# Fitting a nanobody to the mixed surface of TnpV

The site on the TnpV protein from Vagococcus posed a problem of mixed chemistry. Its helices presented bulky tryptophans among charged glutamates and lysines, beside a loop bearing hydrophobic side chains. A binder had to cover the nonpolar surfaces without leaving their polar neighbours buried and unpaired.

Target sequence: MEHSQLSVYETFNQISSSEEATIYWGKYGRLALSCLKEQAPDVYVKLVMTNKLTPWVHETNEWLTAHRLRLLNKALDAAPLPKEASIKEIADHHIKISASLEETITMELINKIQTTSFVSP

Starting nanobody: QVQLVESGGGSVQAGGSLRLSCAASGSTDSIFTMGWFRQAPGKEREGVAALRTVKDRTYYADSVKGRFTVSLDNAKNTVYLQMNSLKPEDTALYYCAAETMFGLDPLNPSSYQYWGQGTQVTVSA

Modelled complex:
Amino acid sequence: MEHSQLSVYETFNQISSSEEATIYWGKYGRLALSCLKEQAPDVYVKLVMTNKLTPWVHETNEWLTAHRLRLLNKALDAAPLPKEASIKEIADHHIKISASLEETITMELINKIQTTSFVSP
Amino acid sequence: QVQLVESGGGSVQAGGSLRLSCAASGSTDSIFTMGWFRQAPGKEREGVAALRTVKDRTYYADSVKGRFTVSLDNAKNTVYLQMNSLKPEDTALYYCAAETMFGLDPLNPSSYQYWGQGTQVTVSA
């Protein structure tokens, strides 16, 4: 129990709620870690104990980052701004789209964690 | 709501090559992993090769490493399995599968929610 696995676990607990955790794991890695700890704590502990948490968080962050770009492109295609849009109109449009995307991604992540059996034996 | 259609199976002599294709349709944006599985008569379905749909992360069973290559085309809707140096032991029904969850083991069939009908590969001695 005095191996790097425990050190990784302690690191996740220490940095998971800070800006440093976002830099280290990525925005969606931090979100995925929070969701896993809340929604499936027994799986979280298992991933820590089997040294599989780090690759899972990184792969999940990578996939969700790409998925956000796909959703963003779809949202922009569905609601294009006129080419003469003001700086304020552009900013307001991006704020609205960004809030909607984050909501969608969070709900997808929660659903995936809740419905995945995490078949790892 | 993912549909998978395999093609490219057939019969070859040992040492030969085949390329399997799997066309995915439907909610393909939700796919985390694409995998190839096989099942010989009287045996359990086993993982052959898989890839994450983001980044160059590929996975192979030990029995096929160096002989098989899994790839995803530019549109990311079709996955391929290039099978070289085929052996009679590779004879099986080959399935394409898609995973829409965040599974841990890309070669475990229990991680996958969507399956094709399979394509037969037969390798004669």

All structures and binding changes described here were computed, not measured. Residues are numbered sequentially along each chain, without an antibody numbering scheme, and CDR1, CDR2 and CDR3 are the nanobody's binding loops. Every substitution was made in the binder, and each variant was built from and compared with the best design so far, the incumbent.

## 1. Arg52His/Leu104His

Arg52 in CDR2 formed a salt bridge with target Glu59, while Leu104 in CDR3 rested against target Leu47, Trp56 and Phe118. For predicted binding, replacing both with histidine was highly detrimental, and the starting design remained the incumbent. No reliable binding pose emerged. Histidine is shorter than arginine, mostly uncharged and more polar than leucine, so either substitution could have been responsible.

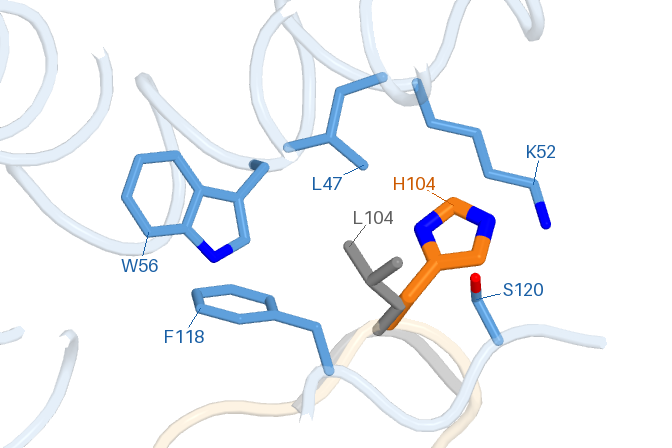
Leu104His laid onto the earlier design's pose, with the old side chain gray, the new one orange, and target Leu47, Trp56 and Phe118 among the residues in blue. These views use one predicted model apiece and draw its polar contacts as dashes; the description keeps to bonds found in a majority of the models.

## 2. Arg52Tyr/Tyr59Arg

These CDR2 residues both engaged target Glu59, Arg52 through its salt bridge and Tyr59 through a hydrogen bond. With their side chains exchanged, modelled binding appeared greatly diminished. The variant could not be placed with confidence. The loop kept its net charge, suggesting that the location of each group mattered.

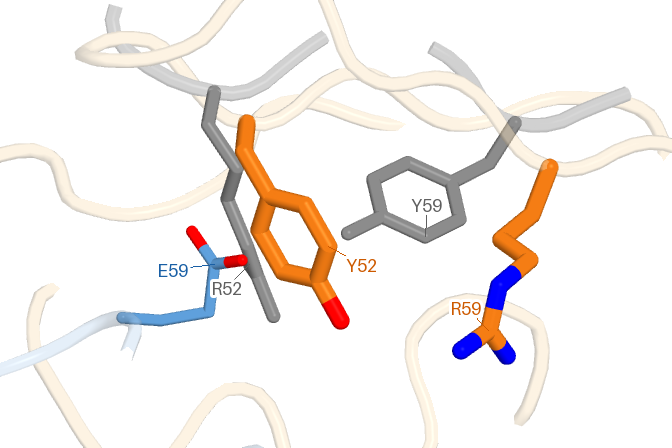
Arg52Tyr/Tyr59Arg beside target Glu59.

## 3. Ile31Arg/Arg57Ile

Ile31 in CDR1 hydrogen-bonded through its backbone to target Trp63. Arg57 in CDR2 lay against target Glu59 and paired with target Glu62. The variant was predicted to engage the target far less strongly than the incumbent did. Its pose was uncertain, leaving the added charge at 31 and the removed charge at 57 as possible causes.

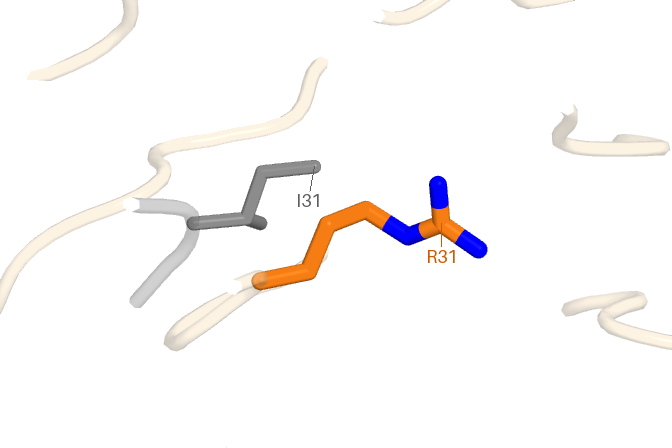
Ile31Arg, with no target residue near enough to be drawn.

## 4. Asp29Ser/Phe102Tyr

Asp29 in CDR1 made a salt bridge to target Lys74 and a backbone hydrogen bond to target Arg70. Phe102 in CDR3 nestled among the target's Trp56, Thr60, Trp63, Leu64, Leu109 and Lys112, its backbone bonded to that same Trp56. The prediction for this variant was much worse binding, with no dependable pose. Serine gave up a charge, and tyrosine's hydroxyl may have crowded an enclosed site, but these effects were not separated.

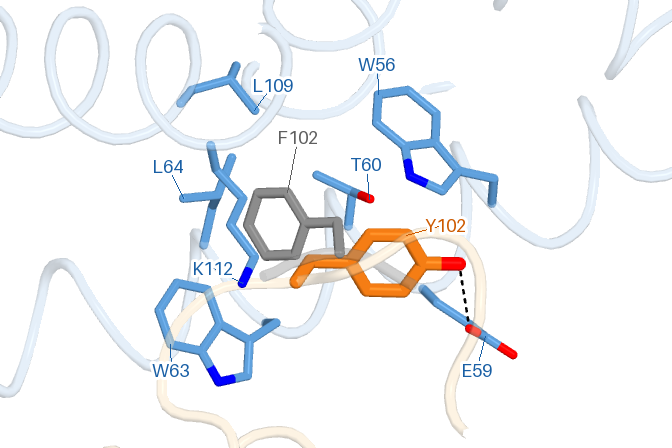
Phe102Tyr among target Trp56, Thr60, Trp63, Leu64 and Leu109.

## 5. Thr53Ile

Thr53 in CDR2 was hydrogen-bonded to target Trp63. For computed binding, isoleucine here was severely detrimental. There was no trustworthy pose to explain why. Exchanging a hydroxyl for a larger nonpolar group may have disturbed the loop's shape or its fit against the target.

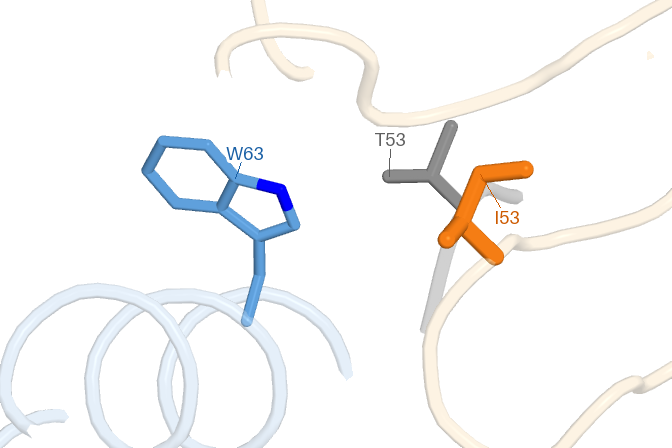
Thr53Ile next to target Trp63.

## 6. Arg52Trp

This substitution changed only Arg52, the salt-bridge partner of target Glu59. In the presence of tryptophan, predicted binding appeared sharply diminished, and the complex had no well-defined arrangement. A rigid, neutral indole probably could not stand in for a flexible cation reaching toward a carboxylate.

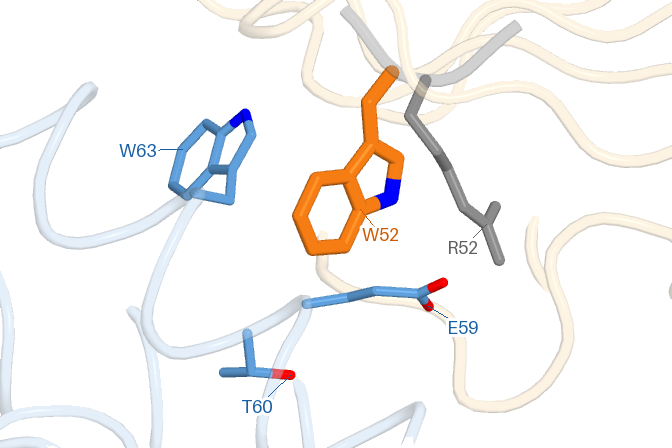
Arg52Trp with target Glu59, Thr60 and Trp63.

## 7. Ser30Phe/Phe32Ile

In CDR1, Ser30 only grazed target Trp63 and Lys112, whereas Phe32 leaned on that tryptophan. The variant was expected to engage the target much less strongly than the incumbent, still the starting design. No credible pose was found. New bulk at 30 or the loss of aromatic packing at 32 could each have contributed.

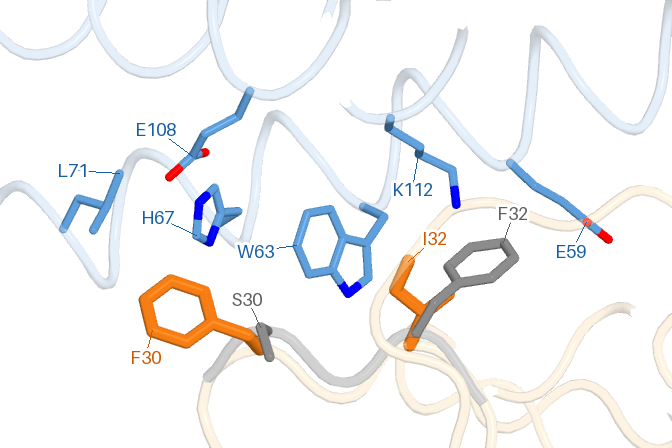
Ser30Phe/Phe32Ile near target Trp63, His67, Glu108 and Lys112.

## 8. Val54Phe/Phe102Gln

Val54 in CDR2 touched target Glu62, Trp63 and Ala66, and Phe102 filled the site around target Trp56 and Thr60. Here the prediction was better binding, and both substitutions were carried forward in a new incumbent.

Phe54 lay across target Glu59, Glu62 and Trp63. Gln102 stayed against target Trp56 and hydrogen-bonded to its backbone and to target Thr60. Neighbouring binder residues adjusted: Phe32 gained contact with target Glu59 and Thr60, and Lys55 shifted its packing from target Glu62 to Glu59. Thr53 lost its bond to target Trp63, and Arg57 no longer rested on target Glu59. Broader coverage at 54, polar pairing at 102 or both may have outweighed those losses.

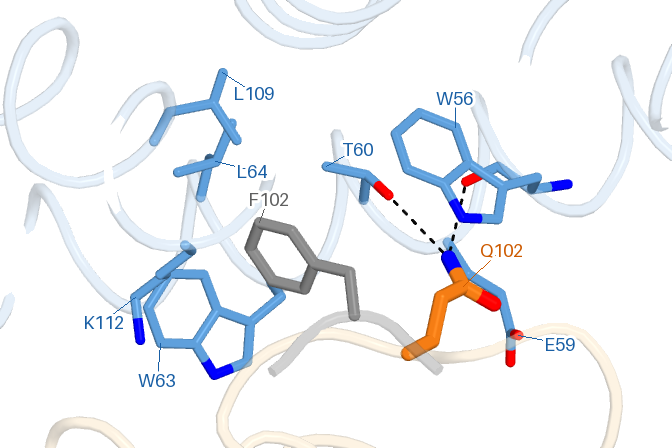
Phe102Gln surrounded by target Trp56, Thr60, Trp63 and Lys112.

## 9. Lys55His/Ser111Leu

Lys55 in CDR2 formed salt bridges with target Glu59 and Glu62, while Ser111 in CDR3 merely brushed target Thr116 and Ser117. For modelled binding, the pair was strongly detrimental. The pose was unresolved. Removing a cation from an acidic patch seemed the likelier cause, although the leucine could not be excluded.

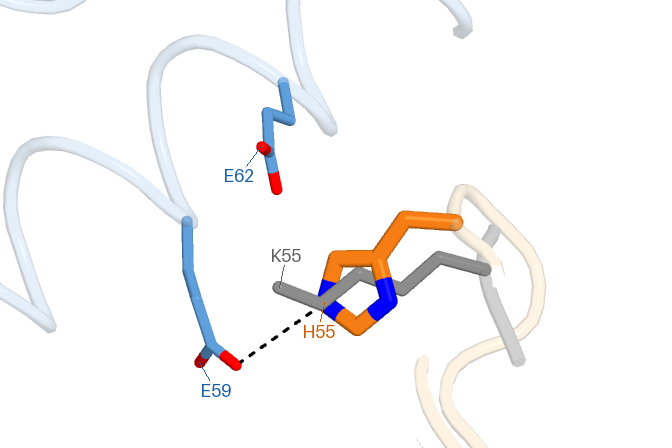
Lys55His facing target Glu59 and Glu62.

## 10. Gln102Met

Gln102 hydrogen-bonded to target Thr60 and the backbone of target Trp56. With methionine in its place, computed binding appeared greatly diminished.

Met102 touched both residues and bonded to target Trp56 through its own backbone, but the amide's hydrogen bonds were gone. Elsewhere in the binder, Ser30 lost a backbone bond to target Lys112 and Phe32 withdrew from target Glu59 and Thr60, although Tyr59 gained a bond to that glutamate. Since methionine and glutamine are similar in size, polar pairing probably mattered more here than simply filling space.

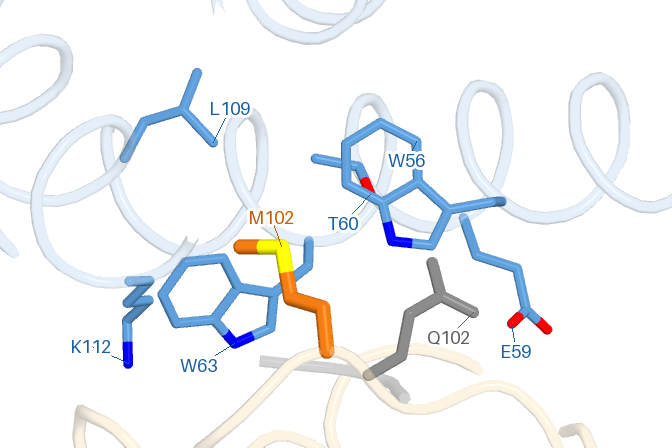
Gln102Met amid target Trp56, Thr60, Trp63 and Leu109.

## 11. Arg52Trp

Tryptophan was now tried in the incumbent carrying Phe54 and Gln102, where Arg52 still paired with target Glu59. This variant was predicted to engage the target far less strongly than the incumbent did. Again no reliable pose emerged, suggesting that the need for the salt bridge had survived the nearby rearrangement.

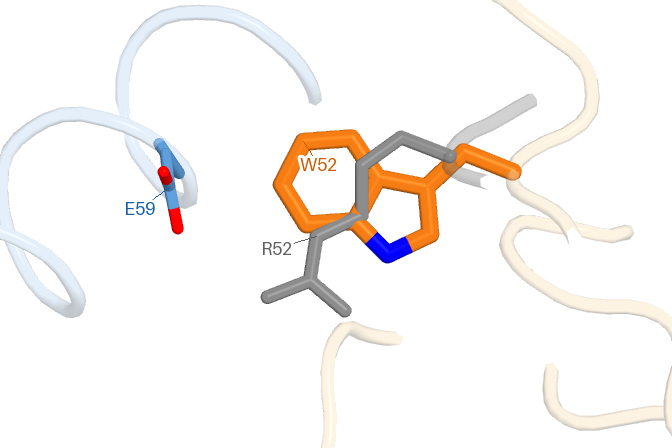
Arg52Trp opposite target Glu59.

## 12. Asn108Met

Asn108 in CDR3 hydrogen-bonded to the backbone of target Val119 and touched target Pro121, at the end of the chain. The computed result was much worse binding. Met108 found no lasting contact with the target. The binder also lost hydrogen bonds from Ser110 to target Val119, from Gln102 to target Trp56 and from Ser30 to target Lys112. The small amide may therefore have pinned the target's tail and steadied the wider interface.

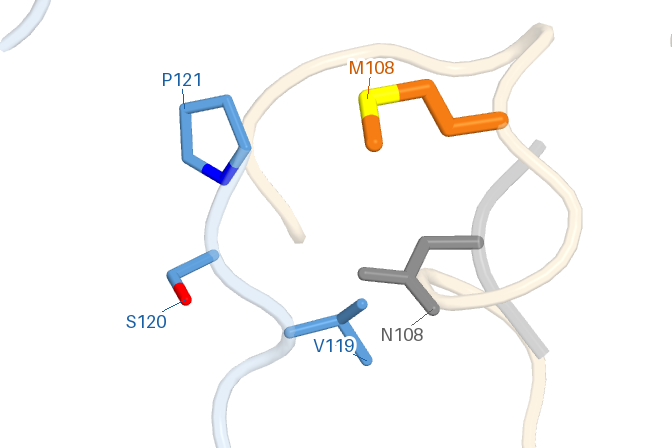
Asn108Met alongside target Val119, Ser120 and Pro121.

## 13. Phe54His/Met101Thr

Phe54 covered target Glu59, Glu62 and Trp63, and Met101 in CDR3 reached among target Trp56, Thr60, Leu109, Lys112 and Thr116. For predicted binding, these substitutions were highly detrimental. The variant could not be positioned with any certainty. Both reduced nonpolar surface, and short, branched threonine probably lacked methionine's reach, but neither was tested alone.

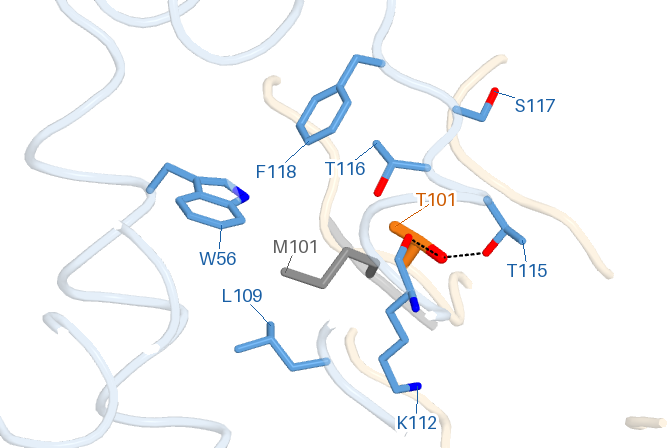
Met101Thr with target Trp56, Leu109, Lys112 and Thr116.

## 14. Asp29Glu/Phe32Ile

Asp29 formed salt bridges with target Arg70 and Lys74, while Phe32 sat against target Glu59, Thr60 and Trp63. In the presence of both substitutions, modelled binding appeared severely diminished, and no convincing pose was obtained. Phe32Ile had also featured in variant 7, hinting that the ring mattered, though the longer acid at 29 might equally have fitted poorly.

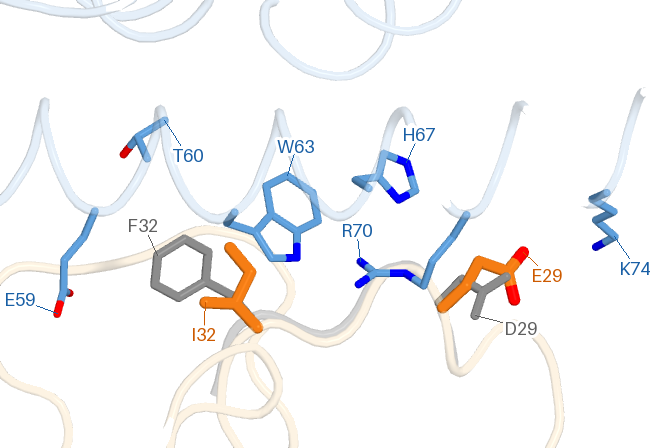
Asp29Glu/Phe32Ile near target Glu59, Thr60, Trp63, Arg70 and Lys74.

## 15. Arg52His/Thr100Arg

Arg52 paired with target Glu59, and Thr100 in CDR3 used its backbone to hydrogen-bond to target Lys112. The variant was expected to engage the target far less strongly than the incumbent did. Its placement remained uncertain. Loss of the salt bridge would fit the earlier results at 52, and an arginine at 100 may also have been repelled by the target's lysine.

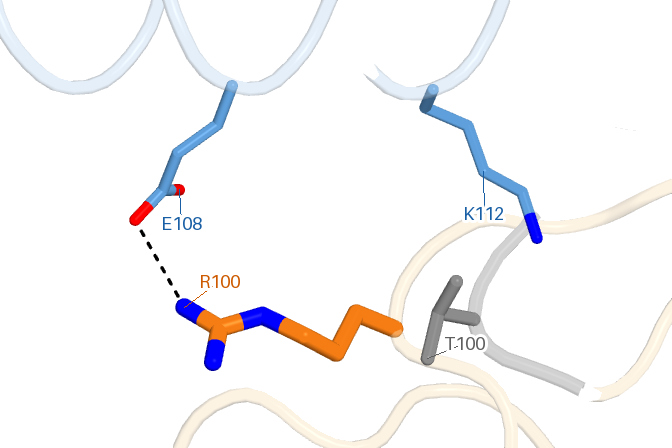
Thr100Arg beside target Glu108 and Lys112.

## 16. Ser30Gln

Ser30 in CDR1 held target Lys112 through a backbone hydrogen bond. The prediction for glutamine was better binding, and this variant became the incumbent. Gln30 kept the backbone bond and added side-chain hydrogen bonds to target Glu108 and Lys112. Its longer reach and its amide, both a donor and an acceptor, plausibly suited this neighbouring acid and base.

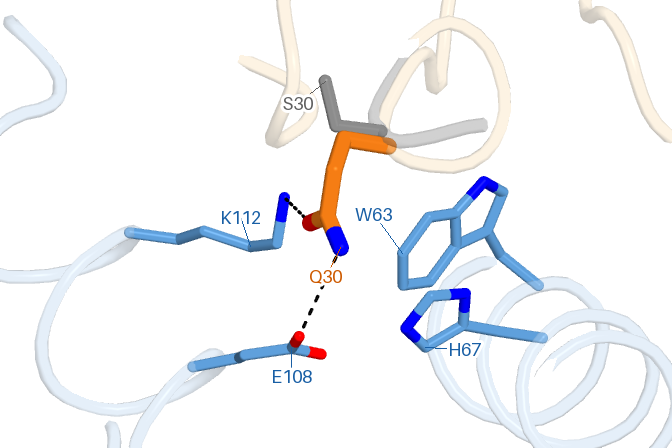
Ser30Gln with target Trp63, His67, Glu108 and Lys112.

## 17. Phe54Trp

Phe54 rested on target Glu59, Glu62 and Trp63. For computed binding, enlarging it to tryptophan was about neutral, so the incumbent kept phenylalanine. Trp54 touched the same target residues, suggesting that the site had room for a larger ring but offered it little more.

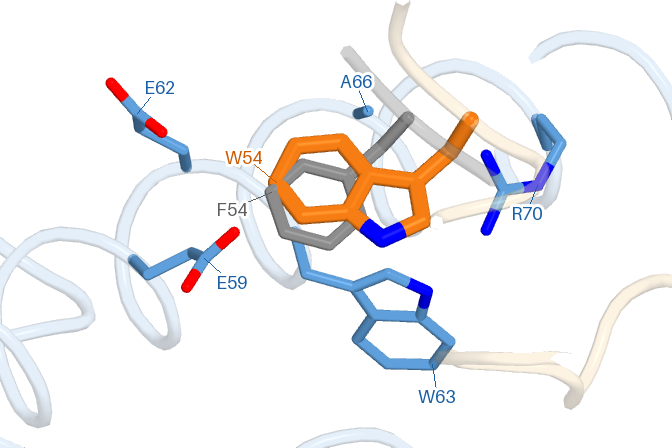
Phe54Trp against target Glu59, Glu62 and Trp63.

## 18. Leu104Pro

Leu104 lay among target Lys46, Leu47, Phe118 and Ser120. With proline there, predicted binding appeared diminished, and the incumbent was retained. Pro104 kept contact only with target Phe118. Its compact ring probably could not span the gap between the target's helix and terminal loop as leucine had.

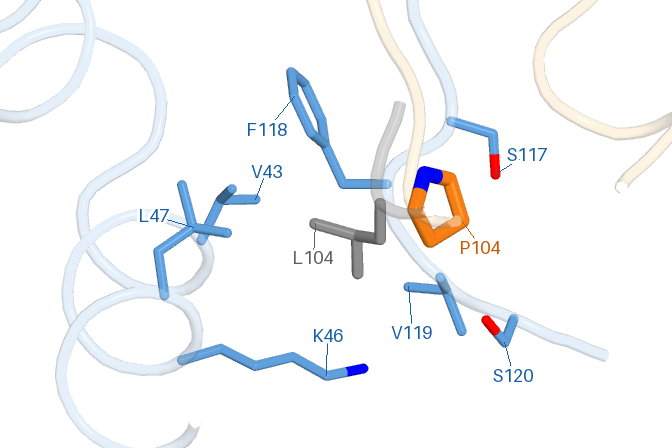
Leu104Pro near target Lys46, Leu47, Phe118 and Ser120.

## The resulting design and the target's preferences

The best design was variant 16, carrying Ser30Gln/Val54Phe/Phe102Gln. Its predicted binding was far better than that of the starting nanobody, although the interface was modelled with only moderate confidence.

Final sequence: QVQLVESGGGSVQAGGSLRLSCAASGSTDQIFTMGWFRQAPGKEREGVAALRTFKDRTYYADSVKGRFTVSLDNAKNTVYLQMNSLKPEDTALYYCAAETMQGLDPLNPSSYQYWGQGTQVTVSA

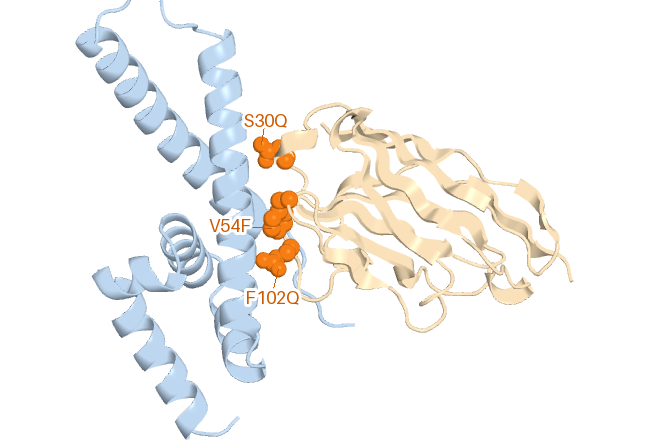
The whole final complex, with the target pale blue, the binder pale orange and the side chains changed by Ser30Gln/Val54Phe/Phe102Gln as orange spheres.

The predictions favored positive side chains at binder positions 52 and 55, facing the target's acidic patch of Glu59 and Glu62, and retained an aspartate at 29 near target Arg70 and Lys74. The evidence was firmest for Arg52, since the other two were changed only in pairs.

For packing, they favored an aromatic ring at 54, either phenylalanine or tryptophan, over target Trp63, and leucine at 104 between target Leu47 and Phe118. The binder's Phe32 and Met101 also supplied packing, though their roles were never isolated.

Amides were favored where the target offered polar partners: Gln30 for target Glu108 and Lys112, Gln102 for target Thr60 and the Trp56 backbone, and Asn108 for the backbone of target Val119. The changes to avoid, by these predictions, were removing the charge at 52, shortening the reach at 104, and trading the amide at 102 or 108 for a nonpolar chain such as methionine.